Interviewer: A methionine juts from a helix at the heart of this site on the acyl carrier protein of Azohydromonas lata. The target's sequence is: MSSAGMQSCGHNEDGVEAGVEEIFREVLMAPALTLEPQMVTGDHERWDSMANVEILLACEARWGIEFRFAEIDAIRSVGDLVRAIRMARSRR

The starting nanobody, numbered sequentially along its chain, is: QVQLQESGGGLVQAGGSLRLSCAASGRTISDDIVGWFRQAPGKEREFVAAVDGSRDRRYNADSVKGRFTISRDNAKNTVSLQMNSLKPEDTAVYYCAAVERRVYGKGSEDYWGQGTQVTVSS

Modelled complex:
Amino acid sequence: MSSAGMQSCGHNEDGVEAGVEEIFREVLMAPALTLEPQMVTGDHERWDSMANVEILLACEARWGIEFRFAEIDAIRSVGDLVRAIRMARSRR
Amino acid sequence: QVQLQESGGGLVQAGGSLRLSCAASGRTISDDIVGWFRQAPGKEREFVAAVDGSRDRRYNADSVKGRFTISRDNAKNTVSLQMNSLKPEDTAVYYCAAVERRVYGKGSEDYWGQGTQVTVSS
């Protein structure tokens, strides 16, 4: 059963969102954390600038990708990160 | 107790170079993630460069790509930032930070230095 009127580029079931949530839970030491796409650095008390770098590196390792420098600067939200992962996966 | 000490800041003309160093004491940081961040007056702290010591993966922010190079010297327990072709926009307090790489499933703990001022005159 597909979502009514929604076609989010066919990527919702690719495991990226779940994997990112797992990474956030580990890095922020928050096992009950539920991510929302609009969340940004600072929305969680442990999500500071260094945790953000750790999250990005963990994502690269998880999916075997490397973010471009411009992508790193443009990632502000969880939604941005998920999109950047999908873009990087598609070009490898 | 881990302590990070930045050094190498100062005043430099646009187009010049500086080399910042981040010396760690209290633990070996060779496998840690170490990053450089900067904060200009009235602005949010922003990422500059980082290295993941465990797999030698390096990042630079797009704004400093090609101009700044992060490096490690494990024998001296330091991480350095070579800053070339400096611009007035690079004026900021520069901080280094390290996070202990997870070993045996343990969480990470981050450490920050007190910062060093870099001022680039036009």

How do they meet?

Designer: Target Met50 lies against binder Ile33, Phe37, Ala97 and Val99. Target Val53 and Leu57 extend this hydrophobic patch, bordered by acidic Asp48, Glu54 and Glu60. All structures and outcomes here come from computer prediction, with nothing measured in a lab. Each trial is compared with the reference, the best design so far.

Interviewer: What do R55L and R57Y do in CDR2?

Designer: Together they are expected to reduce affinity. Both arginines form salt bridges with target Glu60, which neither replacement can do. Lost charge pairing is a plausible cause, though the variant cannot be placed reliably.

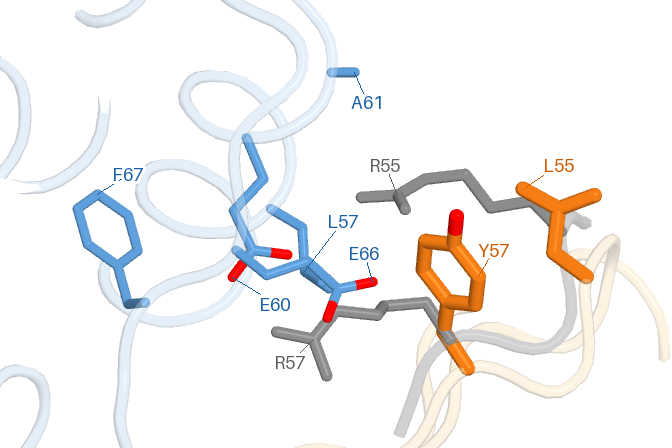
R55L and R57Y are overlaid on the reference pose, with old side chains gray, new ones orange and target residues, including Leu57, Glu60 and Glu66, blue. Dashes in these pictures mark polar contacts in a single prediction; only those that persist from model to model count as bonds in the text.

Interviewer: And R55S with S108N in CDR3?

Designer: The modelled interaction gets weaker, with no dependable pose. Serine cannot replace Arg55's salt bridge and is probably too short for its hydrogen bond to the target Leu57 backbone, but this trial cannot separate the mutations.

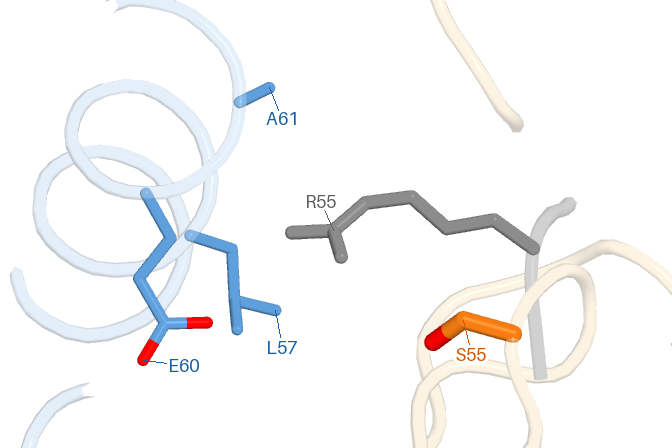
R55S is shown near target Leu57 and Glu60.

Interviewer: What about S108N alone?

Designer: Predicted affinity is about unchanged, so the reference stays. Ser108 grazes target Met29, whereas asparagine hydrogen-bonds to target Glu54 without evident benefit. That points to R55S as the previous pair's liability.

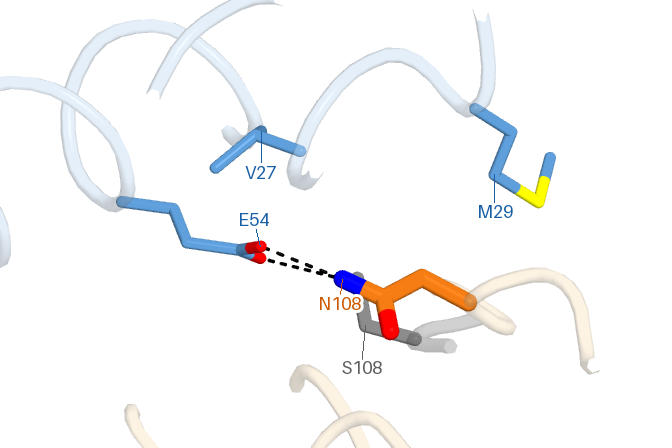
S108N is shown with target Met29 and Glu54.

Interviewer: How does I33V in CDR1 fare?

Designer: It is expected to reduce affinity. Ile33 rests against target Met50 and Leu57, and the shorter valine may fill that space less well, although its placement is uncertain.

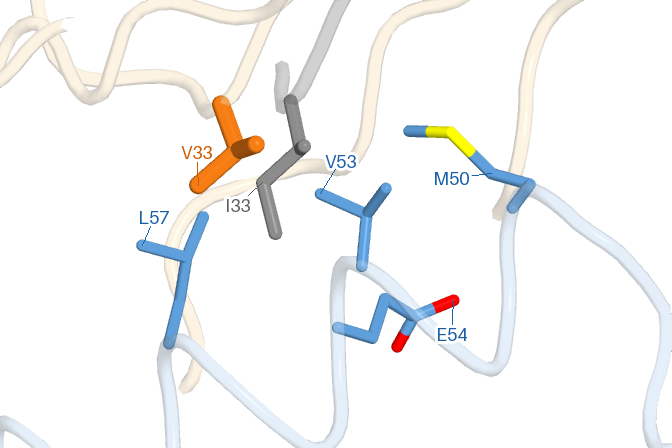
I33V is shown among target Met50, Val53, Glu54 and Leu57.

Interviewer: And A97V with S108A in CDR3?

Designer: This pair weakens the modelled interaction and leaves the pose unresolved. Ala97 sits against target Met50, where valine might crowd, but losing the Ser108 hydroxyl could also contribute.

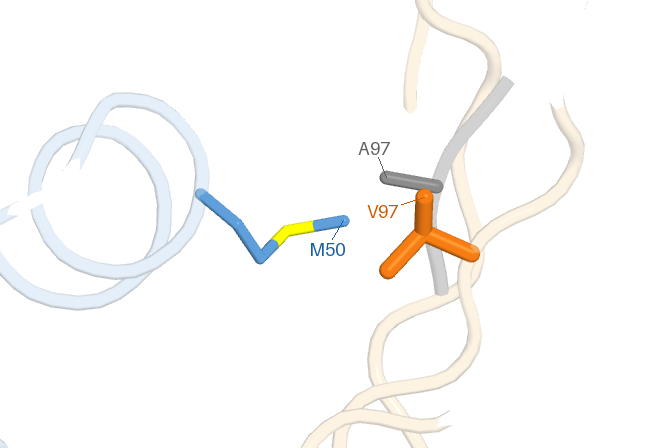
A97V is shown beside target Met50.

Interviewer: What does Y59F do in CDR2?

Designer: It is expected to enhance affinity and joins the reference. Tyr59 contacts target Leu56, Leu57 and Ile72 and hydrogen-bonds to Glu60. Phenylalanine gives up that bond and settles against target Leu57, Phe69 and Ile72, surroundings that may prefer a nonpolar ring.

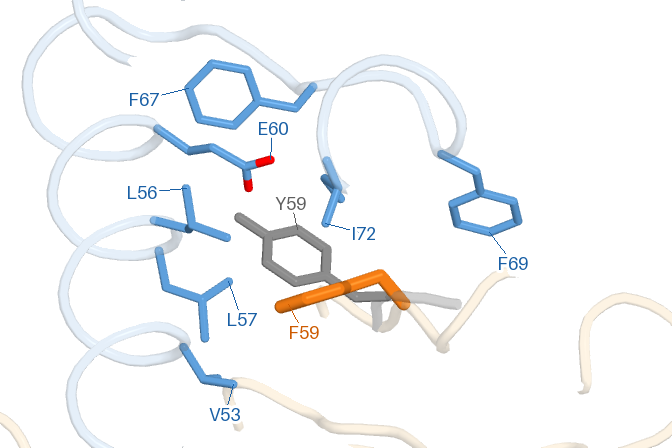
Y59F is shown with target Leu57, Glu60, Phe69 and Ile72.

Interviewer: What about A98K and G105L in CDR3?

Designer: The modelled interaction gets much weaker. Ala98 only brushes target Met50, as Gly105 does target Glu26. Added bulk might disturb the loop, but without a reliable pose the contacts offer no explanation.

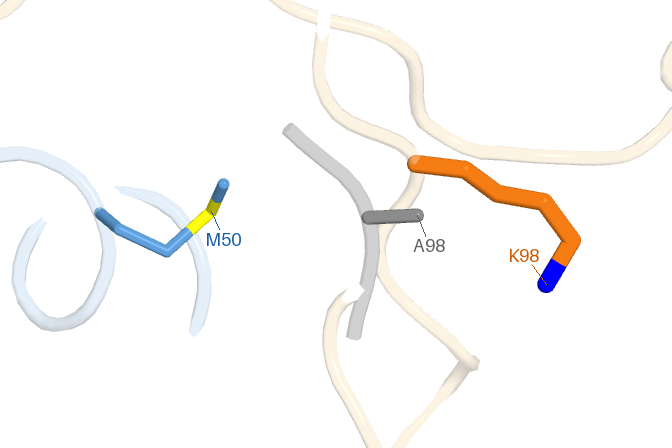
A98K is shown near target Met50.

Interviewer: And G107Y with D110R in the same loop?

Designer: They are expected to enhance affinity greatly, and both are kept. Asp110 sits unfavorably near target Asp48, whereas arginine forms salt bridges with Asp48 and Glu54 and touches Ala51. Tyr107 lies against target Glu26 and Met29, where glycine offers little. Binder Arg102 also gains a salt bridge to target Glu26 and contact with Ala58. Charge pairing and packing may both contribute.

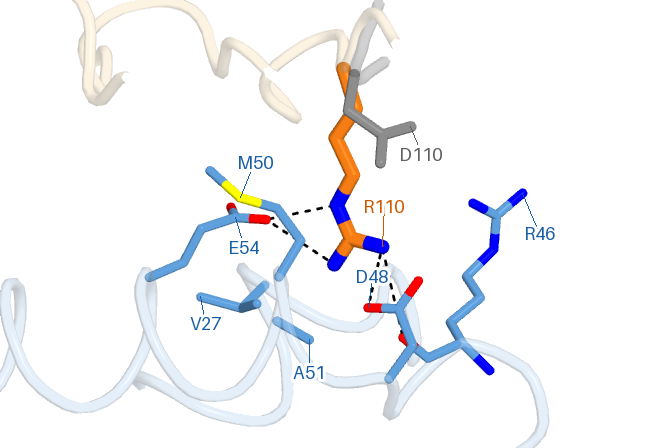
D110R is shown with target Asp48, Ala51 and Glu54.

Interviewer: What happens with I33N?

Designer: Expected affinity falls sharply, and no trustworthy pose emerges. Ile33 now contacts target Met50, Glu54 and Leu57. Taken with the valine result, this suggests that both size and hydrophobicity matter here.

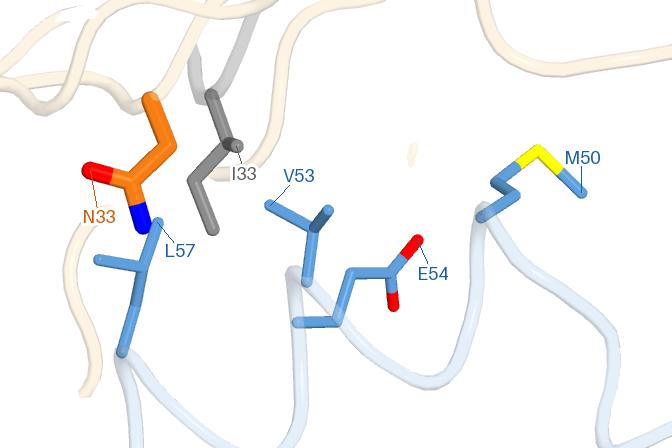
I33N is shown among target Met50, Glu54 and Leu57.

Interviewer: And Y107R with R110G?

Designer: The modelled interaction becomes far weaker. Gly110 loses the salt bridges, and binder Arg102 loses its contacts too. Arg107 still touches target Met29 but leaves Glu26 and brings positive charge near target Arg46. Even on an acidic surface, an arginine's location seems to matter.

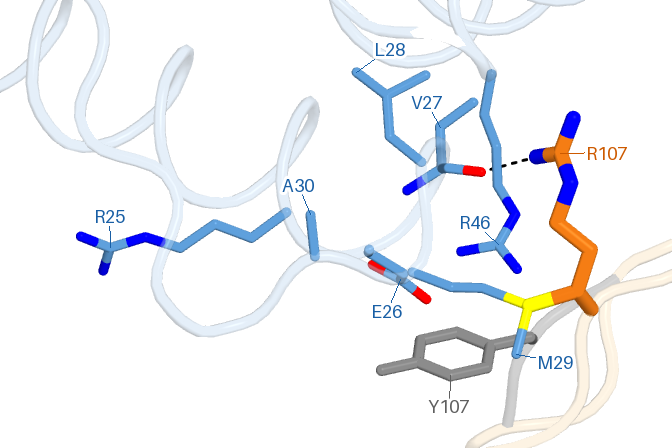
Y107R is shown with target Glu26, Met29 and Arg46.

Interviewer: What about R110V alone?

Designer: It is expected to reduce affinity greatly. The pose is uncertain, but valine cannot pair with target Asp48 and Glu54, which supports a role for Arg110's charge and reach.

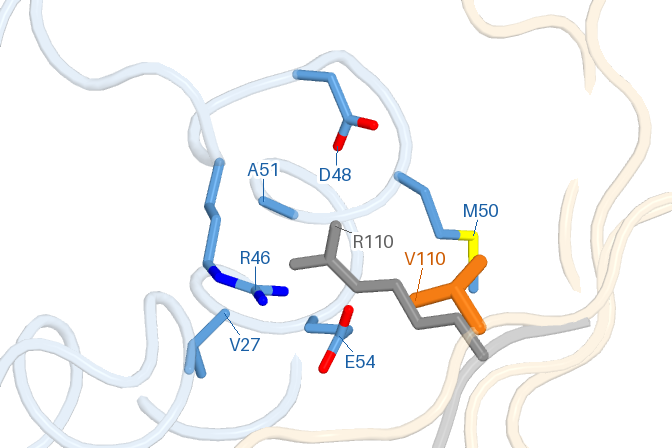
R110V is overlaid on the reference pose near target Asp48, Ala51 and Glu54.

Interviewer: How do R57Y and the CDR3 mutation R102L fare?

Designer: They make the modelled interaction much weaker, with no clear placement. Binder Arg57 pairs with target Glu60, touches Leu57 and Glu66, and hydrogen-bonds to the Phe67 backbone. Binder Arg102 pairs with target Glu26. Losing either arginine could be responsible.

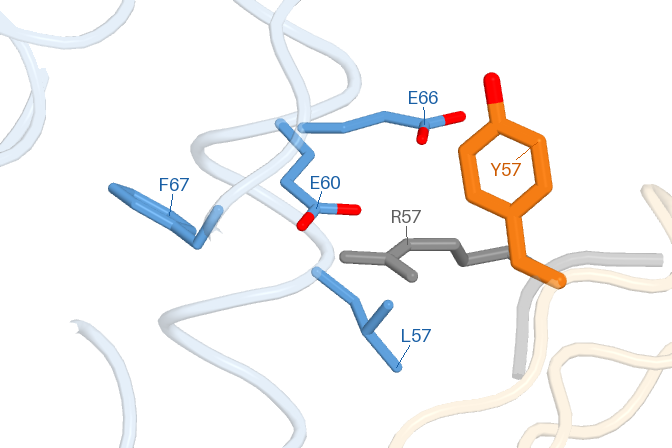
R57Y is overlaid on the reference pose near target Glu60, Glu66 and Phe67.

Interviewer: And R57L by itself?

Designer: A large reduction in affinity is expected. Although the pose is unresolved, leucine can supply neither the salt bridge nor the side-chain hydrogen bond, so hydrophobic contact alone appears insufficient.

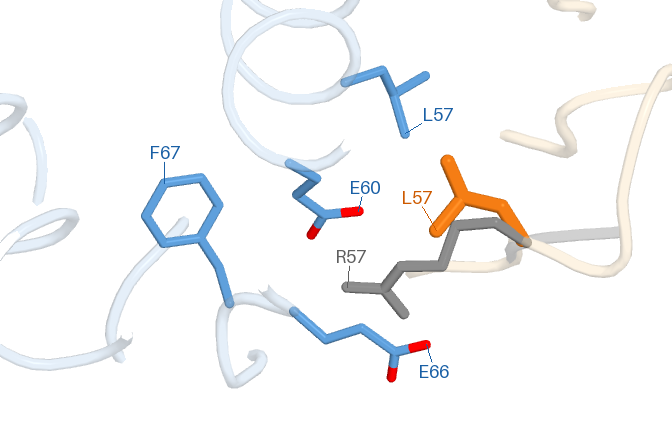
R57L is overlaid on the reference pose near target Leu57, Glu60 and Phe67.

Interviewer: What does S108G do?

Designer: The modelled interaction weakens. The faint contact with target Met29 disappears, and binder Arg102 leaves target Ala58. Glycine may loosen the loop, since these contacts explain little.

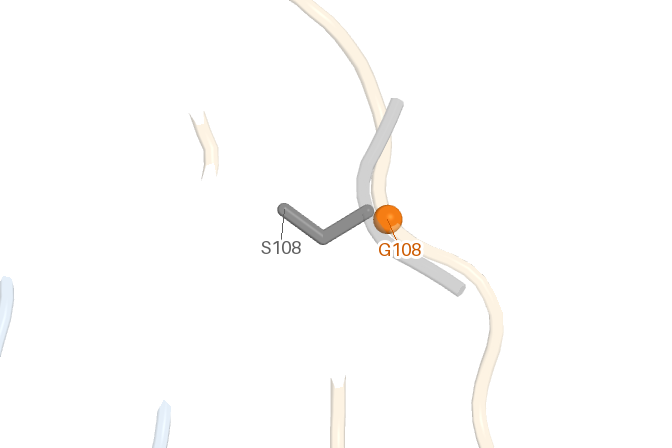
S108G is shown with no target residue close enough to draw.

Interviewer: And S108N on the current reference?

Designer: Here it is expected to enhance affinity, and it is carried forward. Asparagine again hydrogen-bonds to target Glu54, while binder Ile33 loses contact with that glutamate and binder Arg102 leaves target Glu26 and Ala58. The same bond brings no gain in the starting design, so its value seems to depend on the intervening mutations.

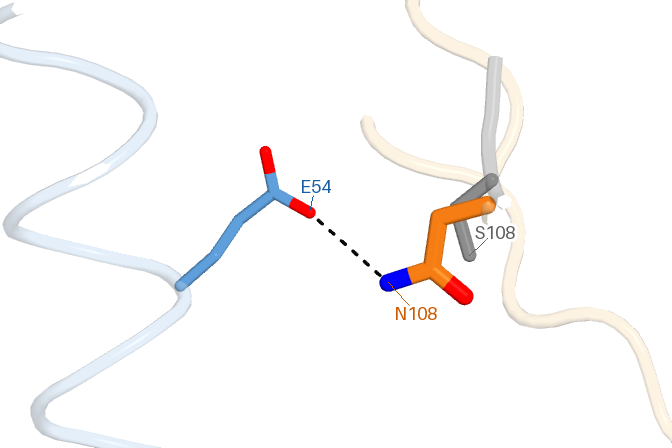
S108N is shown beside target Glu54.

Interviewer: What about D52N in CDR2?

Designer: The modelled interaction gets far weaker. Either side chain touches target Leu57. Binder Phe59 gains contact with target Leu56 and Glu60, while binder Phe37 loses target Val53. Those shifts do not readily explain so large an effect; perhaps the aspartate's charge helps organize CDR2.

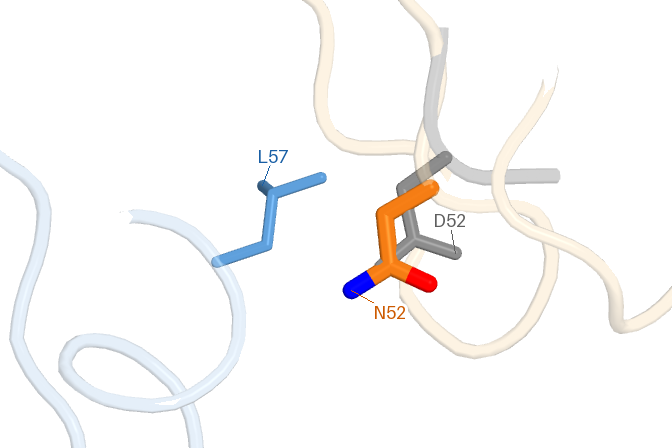
D52N is shown beside target Leu57.

Interviewer: And V99R with N108M in CDR3?

Designer: They are expected to reduce affinity substantially. Arg99 gains a salt bridge to target Glu54 and a hydrogen bond to the Val27 backbone, but gives up valine's contact with Met50. Met108 loses the bond to target Glu54. Binder Phe37, Tyr107 and Trp112 also part from target Val53, Glu26 and Met50, respectively. The new polar contacts apparently cannot repay these losses.

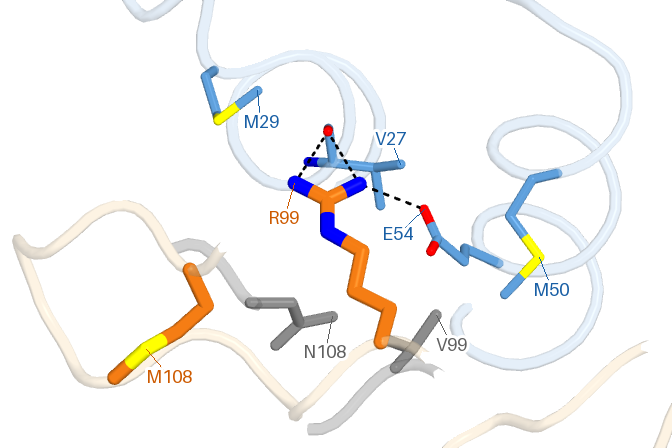
V99R and N108M are shown with target Val27, Met29, Met50 and Glu54.

Interviewer: Which design comes out best overall?

Designer: The one carrying Y59F, G107Y, S108N and D110R. Its modelled interaction is far stronger than the starting design's, with moderate confidence in the interface. Its sequence is: QVQLQESGGGLVQAGGSLRLSCAASGRTISDDIVGWFRQAPGKEREFVAAVDGSRDRRFNADSVKGRFTISRDNAKNTVSLQMNSLKPEDTAVYYCAAVERRVYGKYNERYWGQGTQVTVSS

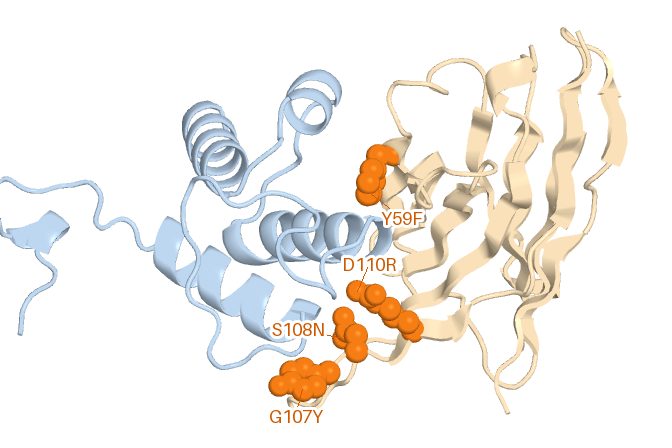
The final complex shows the target in pale blue, the binder in pale orange and the mutated side chains as orange spheres.

Interviewer: What does this target want from a binder?

Designer: The predictions favor a hydrophobic center bordered by well-placed charges. Binder Ile33 and Val99, with framework Phe37, Phe47 and Trp112, cover target Met50, Val53 and Leu57, while binder Phe59 offers a nonpolar ring to target Leu57 and Ile72. At the border, binder Arg55 and Arg57 pair with target Glu60, and Arg110 with target Asp48 and Glu54. In that setting, the predictions also favor aromatic Tyr107, hydrogen-bonding Asn108 and acidic Asp52 on the binder.

They disfavor a smaller or polar side chain at binder position 33, uncharged replacements for those arginines, asparagine at 52 and glycine at 108. Larger residues at 97, 98, 99 and 105 also warrant caution, though that evidence comes only from paired mutations.